The target is a bacterial DUF1330 domain-containing protein.

Target sequence: MASAYIVFVRERSVDGDALAHYSALVPPTFAGRNVNFHVAYGRQEVLEGPKADGVVVLEFESWDEARRWYDSPEYQAAIPVRQGGATFRAILVEGTA

Starting antibody Fv, numbered sequentially along each chain: VH: QVQLLESGAELARPGASVKLSCKASGYNFPIYAMQWVRQRPGQGLEWIGAIVPLQGMSRYSQKFKGKATLTADTSSSTASMQLSSLASEDSAVYYCARQDLGLDYWGQGTSVTVSS VL: DIQMTQSPSSLSASLGGKVTITCKANQDILNLLAWYQHKPGKGPRLLIYYASRLGSGISSRFSGSGSGRDYSFSISNLEPEDAATYYCLQFFSSPYTFGGGTKLEIK

All structures and effects on binding described here come from computational prediction, not from measurement.

## Step 1: VL Y96F

On this prediction, VL Y96F would make binding weaker. In the starting design, VL Y96 in CDR-L3 rests against target H21 and forms a hydrogen bond with it. Phenylalanine keeps the ring but lacks the hydroxyl, and the variant has no reliable pose from which to read new contacts. A purely nonpolar ring may be a poor neighbour for the polar imidazole of the histidine. The starting design remains the parent.

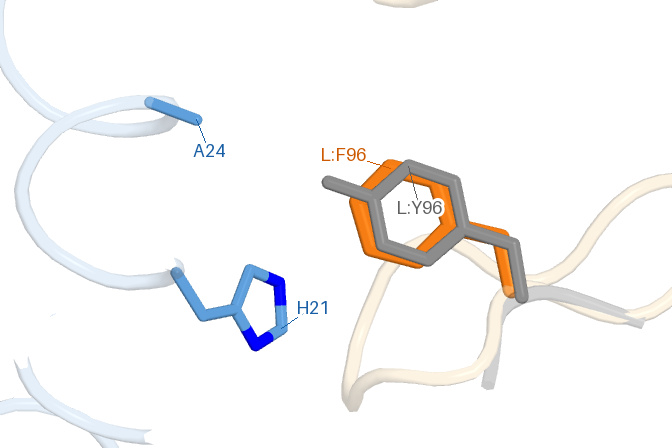
VL Y96F is overlaid on the parent's pose near target H21 and A24, with the old side chain in gray, the new one in orange and target residues in blue. Each close-up shows one of several predicted models, with close polar atoms joined by dashes; the discussion ignores those that don't recur across predictions.

## Step 2: VH Q55F/M57E

VH Q55F/M57E yields a looser predicted binder. Both positions lie in CDR-H2, where VH Q55 hydrogen-bonds to target S23 and VH M57 lies against target A20. The pair removes a polar partner for the serine and puts a charge where a nonpolar side chain meets an alanine. Either could be costly, but the variant cannot be placed with confidence and the two effects cannot be separated. Neither substitution is kept.

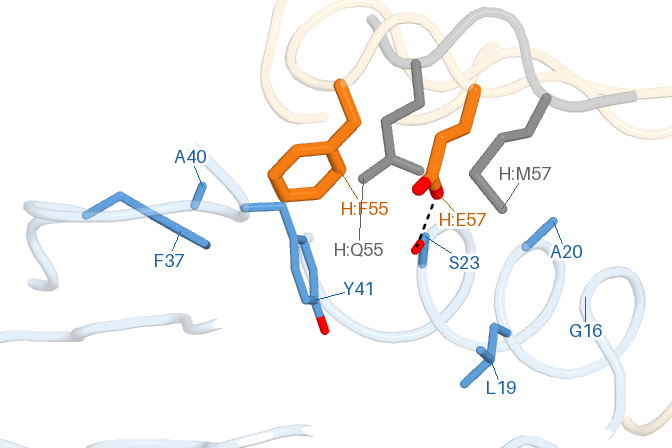
VH Q55F/M57E is shown with target residues including G16, L19, A20 and S23.

## Step 3: VH R59Y

Under VH R59Y, the interface is expected to become much stronger. VH R59 in CDR-H2 contacts target A20 and H21. Tyrosine preserves these contacts and extends them to target D17 and A24, along the same face of the helix. A flat, rigid ring probably covers this surface of small side chains and a histidine better than a flexible, charged arginine does. The variant becomes the parent.

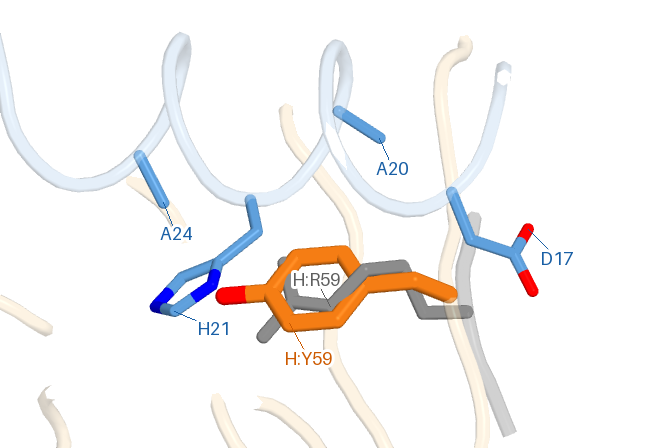
VH R59Y is shown beside target D17, A20, H21 and A24.

## Step 4: VL R53F

The VL R53F variant underperforms the parent in predicted binding. VL R53 in CDR-L2 forms a salt bridge with target E74. Phenylalanine cannot pair with the carboxylate and settles against target P73 instead, while VL F92 loses its contact with target P80. The new nonpolar contact apparently does not make up for these losses, and the arginine is retained.

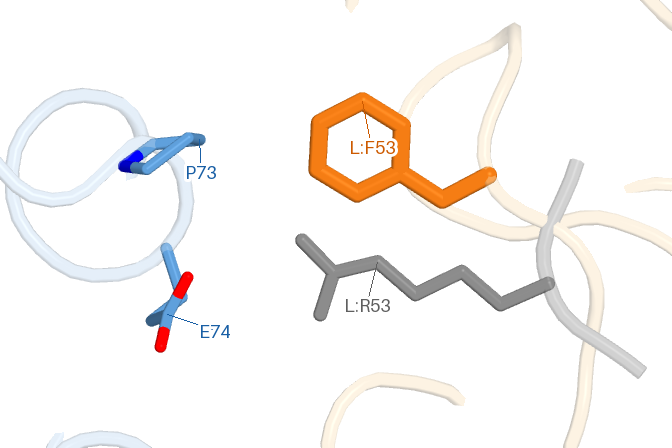
VL R53F is shown beside target P73 and E74.

## Step 5: VH V52Y

The prediction is that VH V52Y would make binding much weaker. VH V52 in CDR-H2 sits against target S23 and A24, both small residues that let the binder approach the helix closely. With tyrosine, no dependable pose emerges. The likeliest explanation is that a large ring does not fit the space occupied by valine. The parent is unchanged.

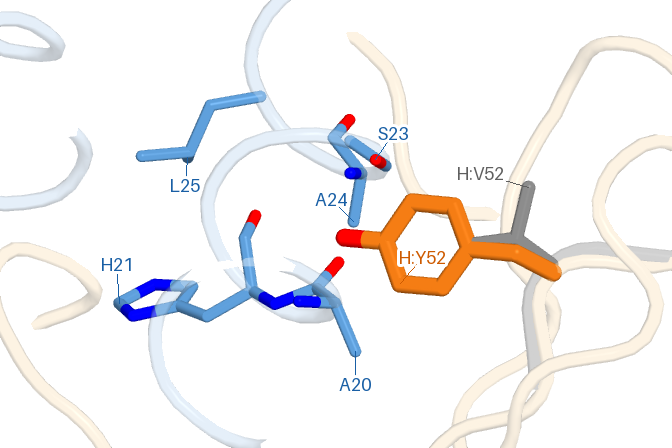
VH V52Y is overlaid on the parent's pose near target A20, H21, S23, A24 and L25.

## Step 6: VL Y96H

VL Y96H yields a binder predicted to be about equivalent to the parent. Histidine still lies against target H21 but does not reproduce the tyrosine's hydrogen bond, and VH Y59 loses contact with target A24. That hydrogen bond therefore seems dispensable. Taken with step 1, the result suggests that a ring bearing a polar group suits this position better than a wholly nonpolar one. With no gain, the tyrosine stays.

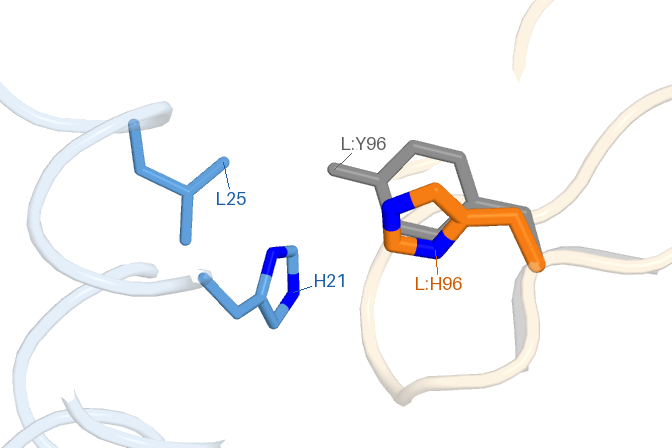
VL Y96H is shown beside target H21 and L25.

## Step 7: VL Y50V/F92I

Under VL Y50V/F92I, the modelled interface becomes much weaker. VL Y50 in CDR-L2 hydrogen-bonds to the backbone of target P73 and covers P73 and E74, whereas valine only grazes target A77. VL F92 in CDR-L3 rests on target P80, whereas isoleucine merely brushes target H21 and V81.

Elsewhere, VH Q99 picks up target L25 and VL R53 picks up target P73, but VH V52, M57 and Y59 lose target S23, L19 and D17, respectively. The branched aliphatic side chains appear to lack the reach of the rings they replace, although the loss cannot be assigned to either alone. Both are discarded.

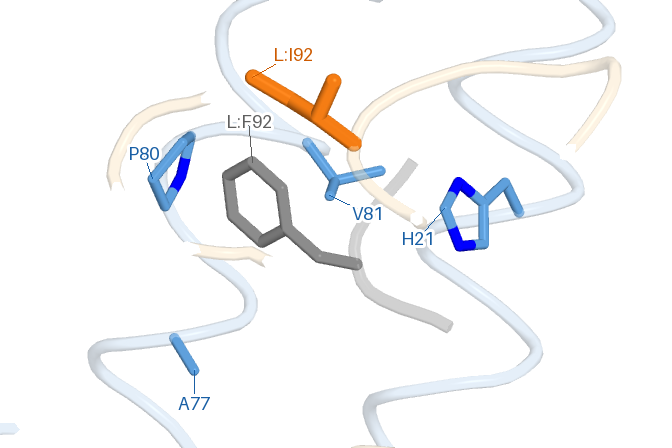
The VL F92I substitution is shown with target H21, A77, P80 and V81.

## Step 8: VH Q99W

Predicted binding of the VH Q99W variant falls below that of the parent. VH Q99 in CDR-H3 contacts target A24, and tryptophan exchanges this for a contact with target L25. The exchange alone does not explain the decline, though the indole may be too bulky for this position. The glutamine is retained.

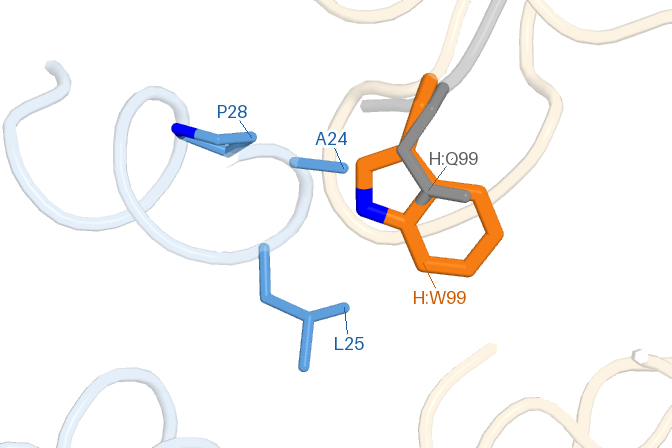
VH Q99W is shown beside target A24, L25 and P28.

## Step 9: VH D100F

On this prediction, VH D100F would strengthen binding. In the parent, VH D100 in CDR-H3 makes only marginal contact with target P28. Phenylalanine packs against P28 and reaches target A31 in the adjoining loop, while VH Y32 gains a contact with target P27. Proline and alanine offer a carboxylate no charged partner, and aromatic rings often stack well on proline, which plausibly accounts for the gain. The substitution is carried forward.

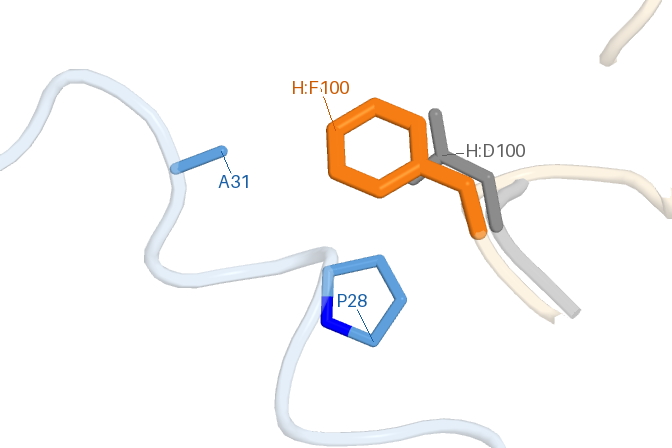
VH D100F is shown beside target P28 and A31.

## Step 10: VH Y32L/VL F92W

VH Y32L/VL F92W, applied to the new parent, yields a tighter predicted binder. In CDR-H1, VH Y32 contacts target P27 and P28, and leucine keeps only P27. VL F92 at this stage just skims target H21, A77, P80 and V81. Tryptophan seats against A77 and P80 and forms a hydrogen bond to the A77 backbone, something the phenylalanine side chain cannot do.

VH F100 also gains target P27 and VL Y50 gains target E74, while VH V52 and Y59 lose target A24 and VH L101 loses target E74. The indole's combination of broad surface and hydrogen-bond donor is an attractive explanation, but neither substitution is tested alone. Both enter the parent.

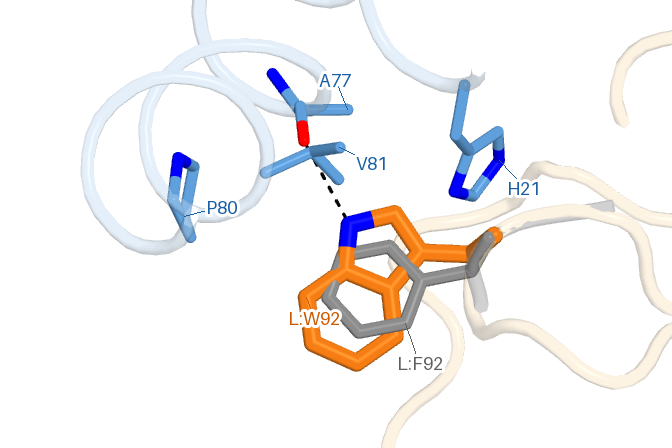
The VL F92W substitution is shown with target H21, A77, P80 and V81.

## Step 11: VL L32N

Under VL L32N, the interface is predicted to become much weaker. VL L32 in CDR-L1 bridges target L25 and A77, which belong to separate helical stretches. The asparagine variant has no well-defined pose. Placing a shorter, polar amide against this nonpolar patch probably sacrifices hydrophobic packing without supplying a hydrogen bond in return. The leucine stays.

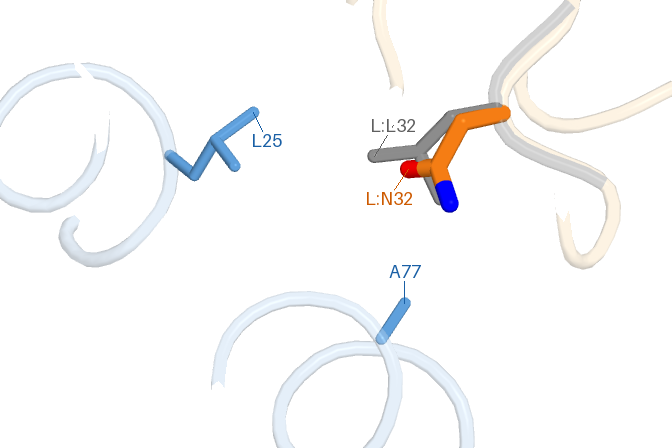
VL L32N is overlaid on the parent's pose near target L25 and A77.

## Step 12: VH Q55N/L101G

The VH Q55N/L101G variant outperforms the parent in predicted binding. VH Q55 no longer holds a consistent target contact in the parent, and asparagine makes none either. At VH 101 in CDR-H3, leucine and glycine alike only graze target P28. The one contact gained is packing of VL R53 against target E74.

These contacts do little to explain the improvement. Glycine might let CDR-H3 relax or make room for its neighbours, but this is conjecture, and the asparagine could also contribute. Both substitutions are carried forward.

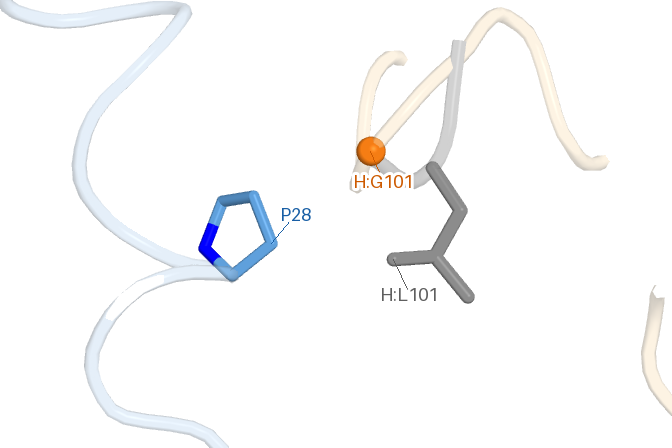
The VH L101G substitution is shown with target P28.

## Step 13: VL F91V

VL F91V would leave binding about the same, according to the prediction. VL F91 in CDR-L3 hydrogen-bonds to target H21 through its backbone and contacts target L25 through its side chain. Valine preserves the backbone bond but loses L25. VL Y50 gains target P28, and VL Y96 loses its hydrogen bond to target H21. The ring at VL 91 thus appears replaceable, perhaps because the backbone interaction survives. The parent keeps phenylalanine.

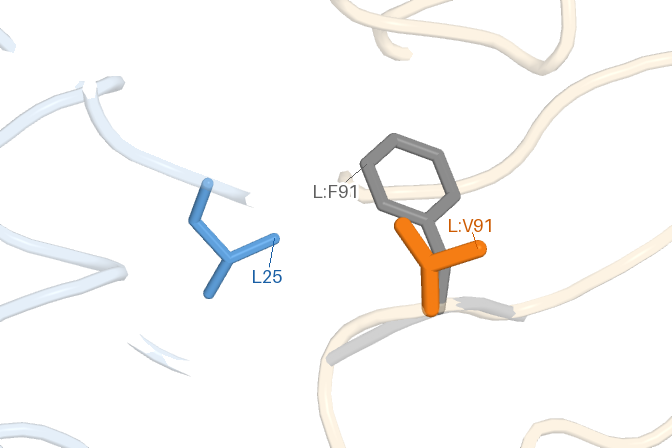
VL F91V is shown beside target L25.

## Step 14: VH F100E/VL S94L

VH F100E/VL S94L gives a binder that is expected to be looser than the parent. VH F100 covers target P27 and P28, whereas glutamate retains only P28. In CDR-L3, VL S94 is at the edge of contact with target H21, and leucine packs against both H21 and target D17.

VH V52 regains target S23 and A24, and VH M57 shifts from target G16 to L19, but VH L32 loses target P27 and VH Q99 loses target A24. A cost from returning an acid to the prolines would agree with step 9, although the leucine's own effect is unresolved. Neither substitution is kept.

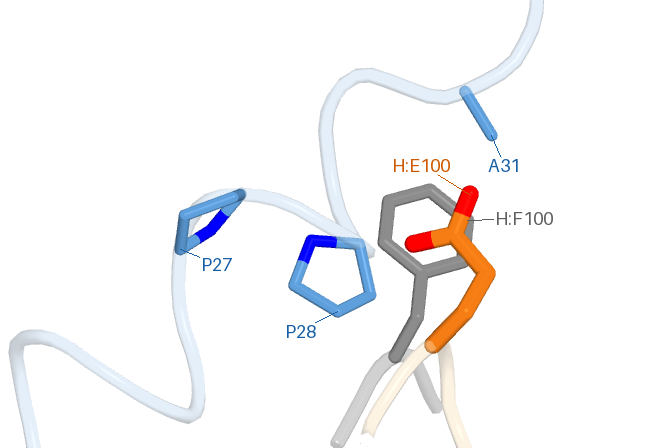
The VH F100E substitution is shown with target P27, P28 and A31.

## Step 15: VH Y59L/VL Y96D

Under VH Y59L/VL Y96D, the computed interface becomes weaker. Leucine at VH 59 contacts target D17, A20 and H21, just as tyrosine does. Aspartate at VL 96 loses the tyrosine's hydrogen bond and packing with target H21 and barely reaches it. VH M57 gains target L19, VH F100 gains target A31 and VL W92 gains a backbone hydrogen bond to target H21, while VL R53 loses its packing on target E74.

The contacts point toward the missing ring at VL 96, but leucine may also cover the helix less well than tyrosine. The parent is unchanged.

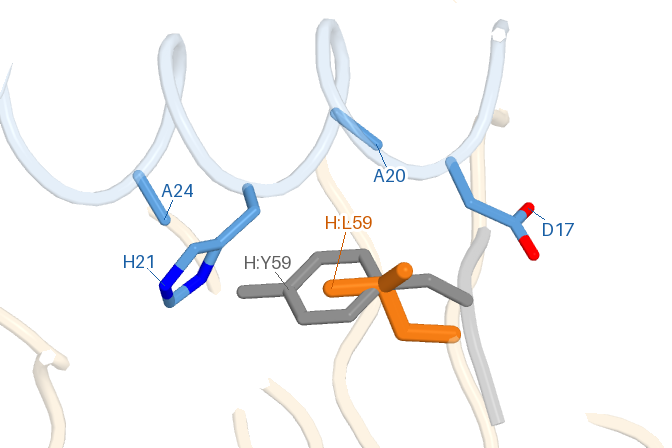
The VH Y59L substitution is shown with target D17, A20, H21 and A24.

## Final design and target preferences

The best design is the one from step 12, carrying VH Y32L/Q55N/R59Y/D100F/L101G and VL F92W. It is predicted to bind much more strongly than the starting design, and its interface is modelled with confidence.

Final sequence: VH: QVQLLESGAELARPGASVKLSCKASGYNFPILAMQWVRQRPGQGLEWIGAIVPLNGMSYYSQKFKGKATLTADTSSSTASMQLSSLASEDSAVYYCARQFGGLDYWGQGTSVTVSS VL: DIQMTQSPSSLSASLGGKVTITCKANQDILNLLAWYQHKPGKGPRLLIYYASRLGSGISSRFSGSGSGRDYSFSISNLEPEDAATYYCLQFWSSPYTFGGGTKLEIK

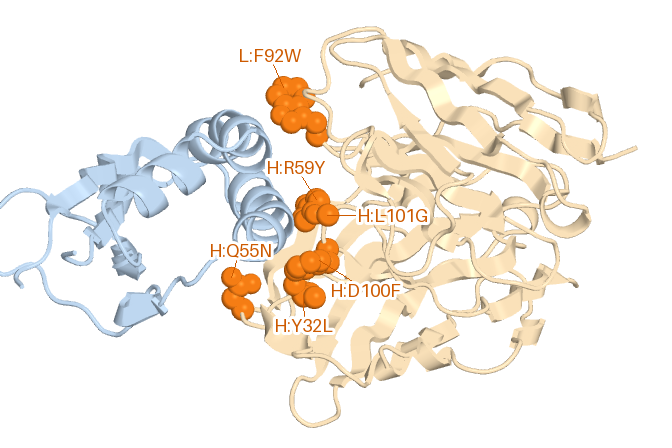
The final complex is shown with the target in pale blue, the binder in pale orange and the side chains that differ from the start as orange spheres.

The predictions favor aromatic and nonpolar coverage of the target's helical surface, supported by a few polar interactions. The clearest gains come from tyrosine at VH 59, over target D17, A20 and H21, and phenylalanine at VH 100, over target P27 and P28. They also favor leucine at VL 32 between target L25 and A77, a positive charge at VL 53 opposite target E74, and a polar ring, tyrosine or histidine, at VL 96 against target H21. VL 91 bonds to target H21 through its backbone and accepts either phenylalanine or valine.

Support for tryptophan at VL 92 against target A77 and P80, and for tyrosine at VL 50 beside target E74, comes only from paired substitutions. The same holds for VH L32, N55 and G101.

The predictions argue against bulky rings at VH 52 and VH 99 near target A24, an acid at VH 100, a polar amide at VL 32, phenylalanine at VL 53 or VL 96, and replacing the rings at VL 50 and VL 92 together with smaller aliphatic side chains.